Side-chain replacements in a nanobody against a tetratricopeptide repeat

The starting design is a nanobody (VHH) modelled against helices and loops of a tetratricopeptide repeat protein from Neisseriales. All structures and binding effects here are computed, and experiments might show something different.

Target: MEVFAAFAASLGLMVSYYLMRRLWRQLRYVKPRDRGIDPVGEAEVFLAYGKVSEAVRVLKATVREEPDNLPAKITLLRAYSHSGDSKAYSLLARDVESRLQGQPVWKTIQQHGRELDPTNPLFNR

Starting nanobody: QVQLVESGGGLVQAEGSLRLSCLVSGDIFSSYMIGWYRQAPGKQREFVARINSNGDTSYADSVRGRFTISKDNSKKTLYLQMGSLQPEDTAVYYCRLFGFDGYWGQGTQVTVSS

Modelled complex:
């Protein structure tokens, strides 16, 4: 009797966790206020044409309006890596470290960070 | 499509000078940080000098005061003026366009004889 109750409770917790995890993943894919132009895509076009200053302008505005827009912040790091704005790069990398640590893109950010700001512990740990 | 073509390498006596050039094909030249790396036989590739899109320069300690990096945006050309050359400066010198989508040149050999 107690064995069946413990098994049922464990199964219920696993199902609840699974459903919450699925809902959480769906919520992460919903962009707030996605009713118009894709500013990250626009910035990527600017970068493809070598217009780094224009890309930075669009991405800084996007990050200000959407502080949790991680794709915008990663694209902004890409823009700074090309212009060699080492101070801006390092500040933004510090801001995103906790969310990107352990992902492949973080190793790329660290690699280019070592080229831009070689003594910064952020890129050497 | 971006290509980097180094030139100006060669054989030079110690205490001599050389000027390296790197011609960049593409409109990204003025907006990208660009620089020089070198690799001596049996050693790892090492940083030499760089210049960012704002004109800020940085040098490795081993070349500071002897080498000068510069660029000409109208000619899409990066330069490295190397002075007071020593045998330990012997290496293949590579042009580098920095960043996530960066590029490397094929390299040019610099040989400094004693």

Residues are numbered sequentially along each chain, without an antibody numbering scheme. The binder's CDR1 lies along target G50, V52 and H82, while CDR2 meets S83, G84, E115 and L116. In CDR3, F100 sits between target helices, and R96 and D101 form salt bridges with target E115 and R78. Framework Y37 also hydrogen-bonds to E115. Each candidate is made from and compared with the template, the best design so far.

What do S31A and R50H do together? Binder S31 in CDR1 hydrogen-bonds to the backbone of target G50 and touches V52. R50 in CDR2 bonds to the backbone of target E115 and L116 and leans on L116.

Result: Predicted binding is greatly reduced, and the model cannot place the candidate reliably. Alanine lacks the hydroxyl and histidine has less reach, so either could be responsible.

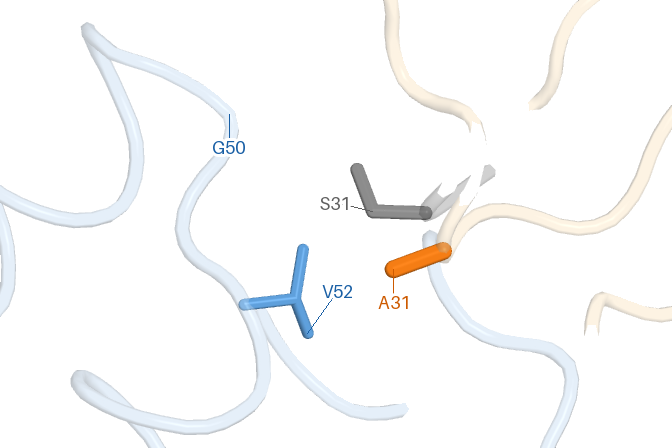
S31A laid onto the earlier pose near target G50 and V52, with the old side chain gray, the new one orange and target residues blue. These views use one predicted model apiece and draw its polar contacts as dashes; the text follows the consensus of the predictions, so the two can differ.

How does G99Y fare? Binder G99 in CDR3 only grazes target S81, H82 and H112.

Result: The predicted loss is large, with no dependable pose. The loop may need glycine's flexibility or lack room for a ring.

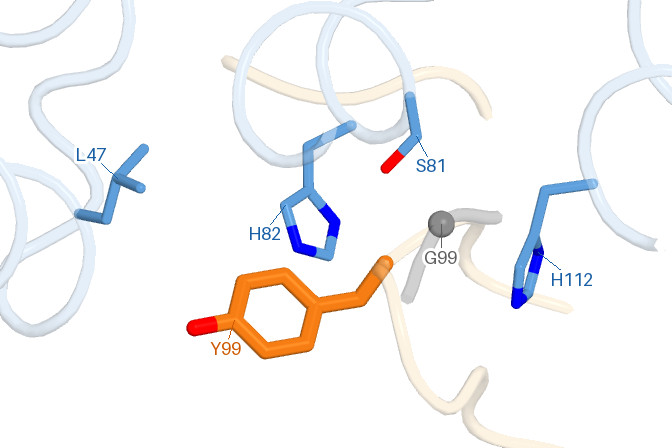
G99Y laid onto the earlier pose, with target L47, S81, H82 and H112.

What happens with F98Q? Binder F98 in CDR3 rests against target E115, and its backbone hydrogen-bonds to H82.

Result: The candidate scores far below the template in predicted binding, and its placement is uncertain. A nonpolar side chain may support this loop better than a polar amide.

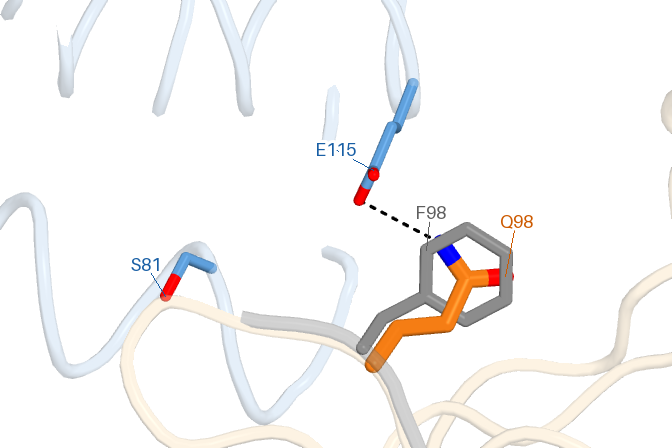
F98Q, with target S81 and E115.

What about G99Q with F100Q? Binder G99 brushes target S81, H82 and H112. F100 nestles among target L77, R78, S81, Y89, T108, I109 and H112, with a backbone hydrogen bond to S81.

Result: Predicted binding is sharply reduced, and no clear pose emerges. Glutamine probably fills the partly hydrophobic pocket poorly, though losing glycine could be enough.

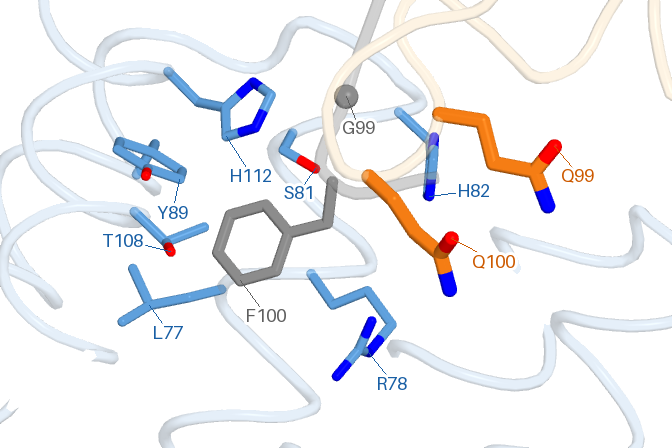
G99Q and F100Q laid onto the earlier pose, with target L77, R78, S81, H82, Y89, T108 and H112.

How do S31N and G99H compare with the template? Binder S31 contacts target G50 and V52, while G99 skims S81, H82 and H112.

Result: This is a large predicted loss, again without a trustworthy pose. Every candidate giving position 99 a side chain has suffered, suggesting a need for glycine, but S31N may contribute.

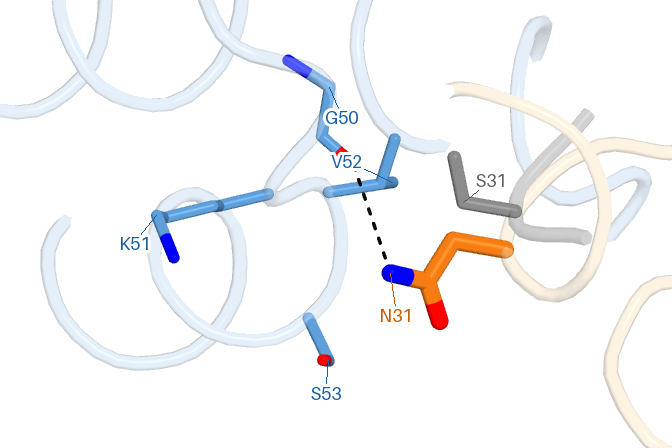
S31N, with target G50, K51, V52 and S53.

What does Y32R do? Binder Y32 in CDR1 lies against target H82 and hydrogen-bonds to it.

Result: Predicted binding is greatly improved, and Y32R enters the template. Arginine still touches H82 but makes no hydrogen bond to it. Binder F98 also loses its backbone bond to H82, and D101 no longer presses against that residue. These contacts do not explain the gain.

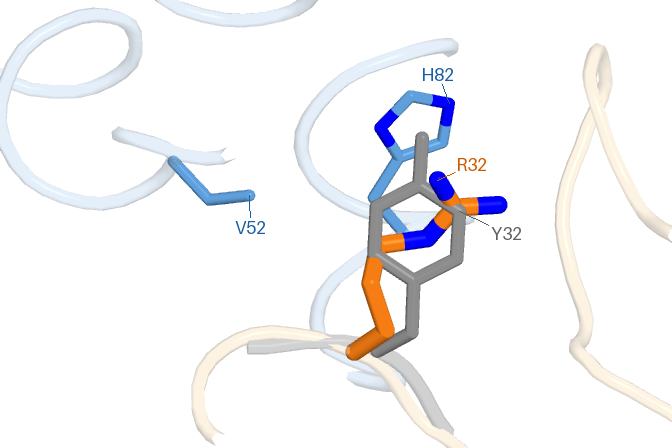
Y32R, with target V52 and H82.

What follows from R50I? In the template, binder R50 hydrogen-bonds to the backbone of target E115 and L116.

Result: A large predicted loss follows, and the pose becomes unreliable. Backbone carbonyls exposed at the end of a helix favor positively charged donors, and isoleucine offers neither charge nor donor.

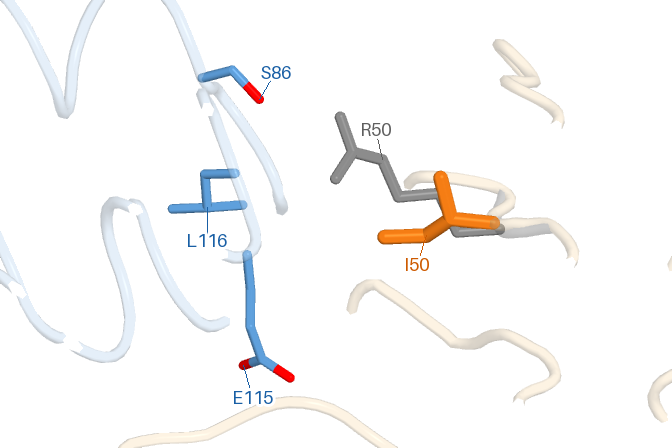
R50I laid onto the earlier pose, with target S86, E115 and L116.

How does F100D fare? Binder F100 sits among target L77, R78, S81, Y89, I109 and H112, its backbone bonded to S81.

Result: Predicted binding falls far below the template's. Aspartate touches target R78, forms a salt bridge with it and hydrogen-bonds to H82, but the other pocket contacts disappear. The new polar bonds apparently cannot make up for a buried ring.

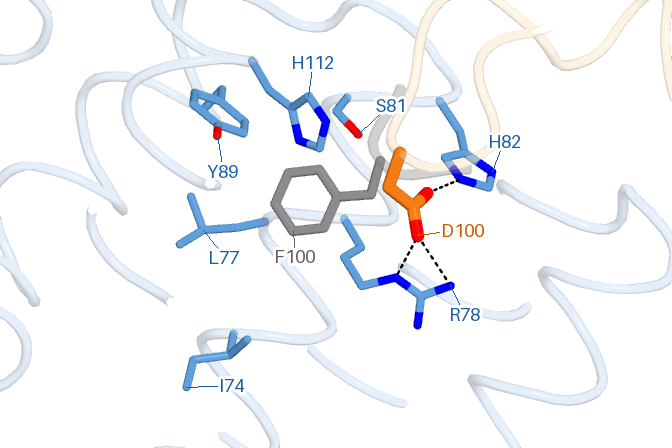
F100D, with target I74, L77, R78, S81, H82, Y89 and H112.

What do I34L and R50K do together? Binder I34 in CDR1 has no lasting target contact, while R50 bonds to the backbone of target E115 and L116.

Result: Predicted binding is improved, and both replacements are carried forward. K50 keeps those bonds, consistent with a need for a long, positive donor, and L34 remains out of steady contact. The contacts do not account for the gain, and neither replacement can be credited alone.

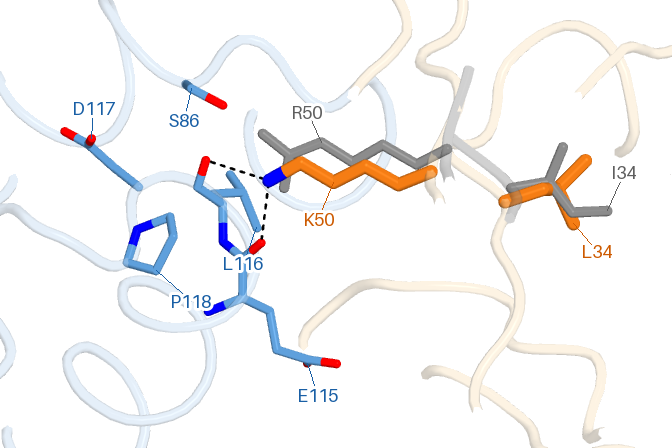
I34L and R50K, with target S86, E115, L116, D117 and P118.

What happens with I28L and R32Q? In CDR1, binder I28 touches target G50 and R32 touches H82.

Result: The pair brings a large predicted loss and no settled pose. Leucine's different branching or the removal of arginine could be the cause.

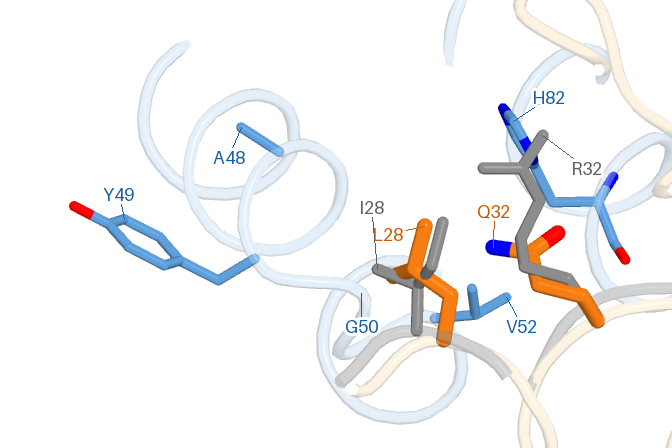
I28L and R32Q, with target A48, Y49, G50, V52 and H82.

What about R32Y with F100W? Binder R32 lies against target H82, and F100 occupies the pocket around S81, Y89 and I109.

Result: The candidate scores far below the template in predicted binding. Y32 touches target G50, V52 and H82, and binder F98 and D101 regain their earlier H82 contacts. W100 reaches target I74, V105 and T108 but leaves Y89. Binder S31 loses its hydrogen bond to G50, and G99 a backbone bond to H112. Undoing Y32R may explain much of the loss, so tryptophan's own effect is unclear.

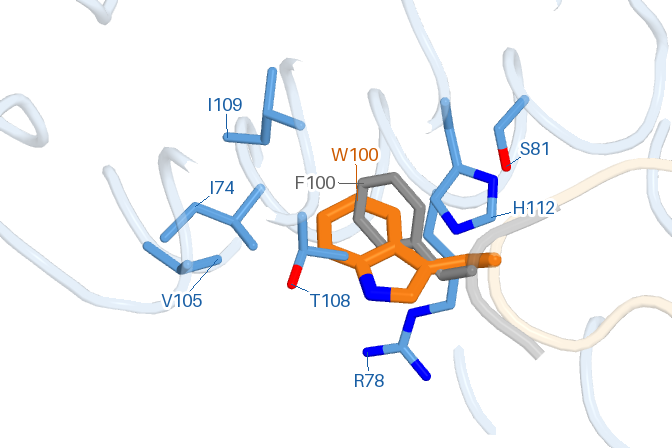
F100W, with target I74, R78, S81, V105, T108, I109 and H112.

What does F98I do? Binder F98 now rests against target E115 without its backbone bond to H82.

Result: There is a predicted gain, and F98I joins the template. I98 keeps the E115 contact, and binder Y37 and R96 now press against E115 too. F100 gains a backbone bond to target H82 but leaves L77, and G99 loses its bond to H112. A smaller side chain that is still nonpolar, unlike glutamine, may let its neighbors close around E115.

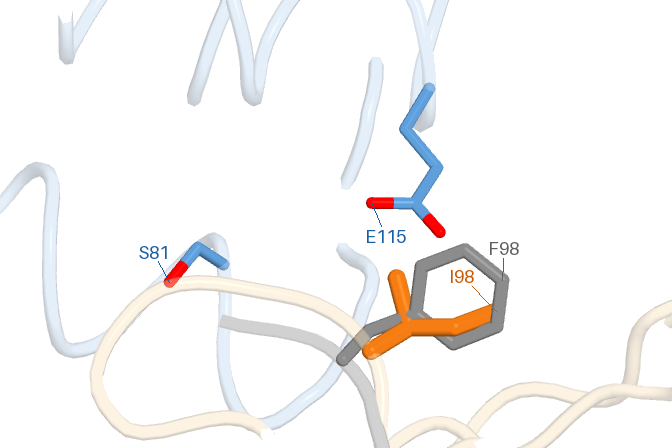
F98I, with target S81 and E115.

How does S53D fare? Binder S53 in CDR2 touches target S83 and hydrogen-bonds to its backbone through both main chain and side chain.

Result: Predicted binding is greatly reduced. D53 keeps the contact and the main-chain bond, but the side-chain bond goes, as does the bond from binder N52 to target G84. The likely reason is that serine can donate a hydrogen bond to a carbonyl, which charged aspartate cannot.

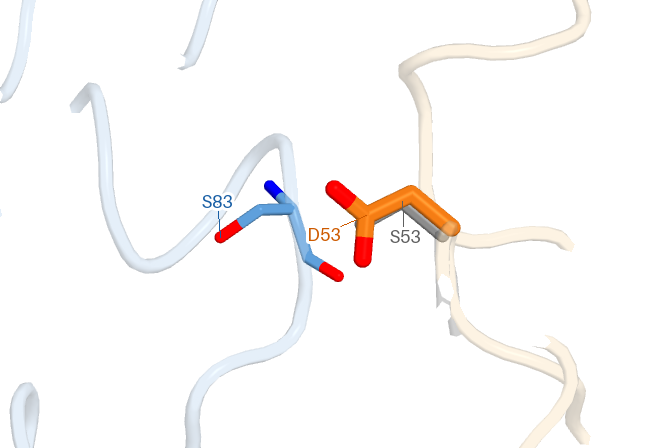
S53D, with target S83.

What follows from R32Y with I98K? Binder R32 touches target H82, and I98 touches E115.

Result: The predicted loss is large, and the binding position is uncertain. Lysine could in principle pair with E115, but the candidate gives up both arginine and a nonpolar residue at 98, and their effects cannot be separated.

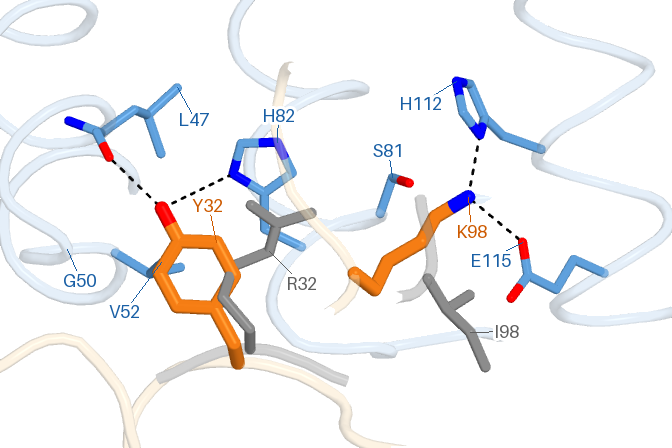
R32Y and I98K, with target L47, G50, V52, S81, H82, H112 and E115.

What do R32L and D101N do together? Binder R32 lies against target H82, while D101 in CDR3 hydrogen-bonds to H82 and forms a salt bridge with R78.

Result: Predicted binding is heavily reduced, with no convincing pose. Neutral asparagine cannot keep the salt bridge, though replacing R32 might suffice by itself.

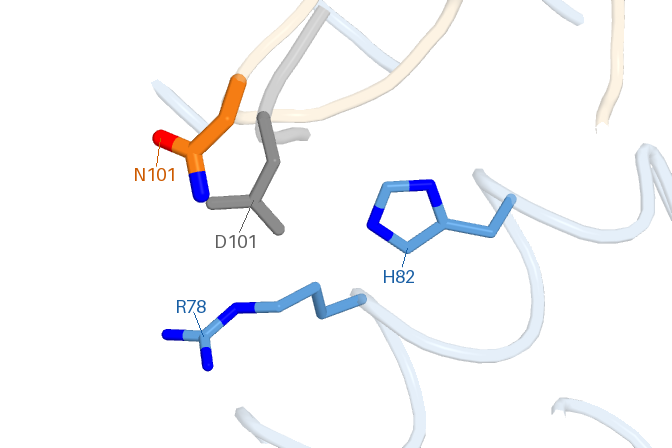
D101N, with target R78 and H82.

What happens with R32K? Binder R32 contacts only target H82.

Result: The candidate scores far below the template in predicted binding and cannot be placed with confidence. Positive charge alone is apparently insufficient. Arginine's flat guanidinium group or longer reach may matter, though the contacts leave this open.

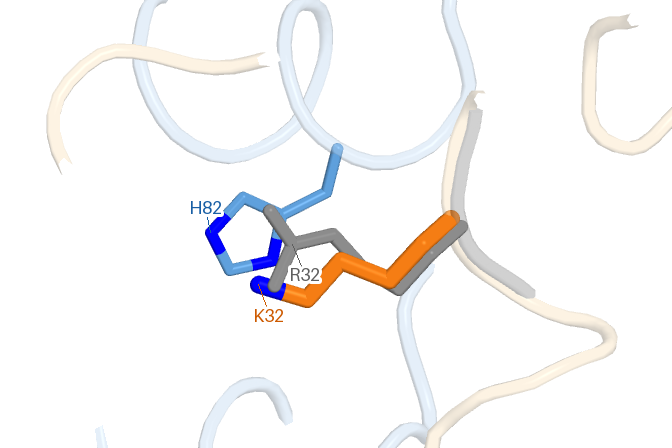
R32K laid onto the earlier pose, with target H82.

The best design overall carries Y32R, I34L, R50K and F98I. Its modelled interface is confident, and its predicted binding is greatly improved over the start.

Final nanobody: QVQLVESGGGLVQAEGSLRLSCLVSGDIFSSRMLGWYRQAPGKQREFVAKINSNGDTSYADSVRGRFTISKDNSKKTLYLQMGSLQPEDTAVYYCRLIGFDGYWGQGTQVTVSS

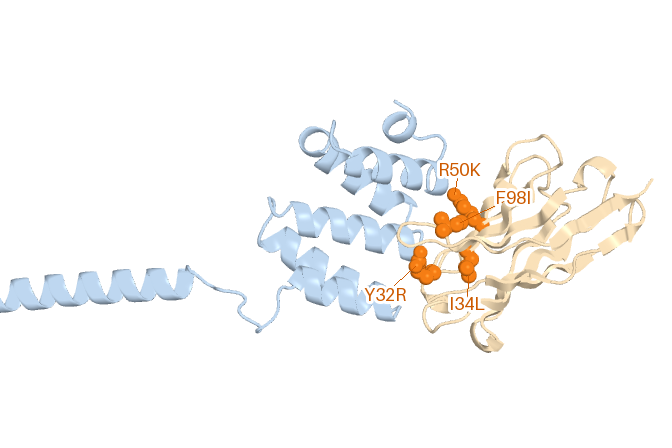
The final complex, target pale blue and binder pale orange, with side chains that differ from the start as orange spheres.

Against this target, the predictions favor phenylalanine at binder position 100, filling the pocket lined by target R78, S81, Y89, T108, I109 and H112, with glycine before it and a nonpolar 98, preferably isoleucine, against E115. They favor arginine specifically at 32 beside target H82, a long positive donor at 50 for the E115 and L116 backbone (lysine, alongside L34, did best), and serine at 53 for the S83 backbone.

The best model also keeps binder I28 and S31 at target G50, M33 and N52 at G84, Y37 and R96 at E115, and D101 at R78, though none was replaced on its own. The predictions argue against small polar residues in place of the ring at 100, bulk at 99, glutamine at 98, isoleucine at 50, aspartate at 53, and giving up R32, even for lysine.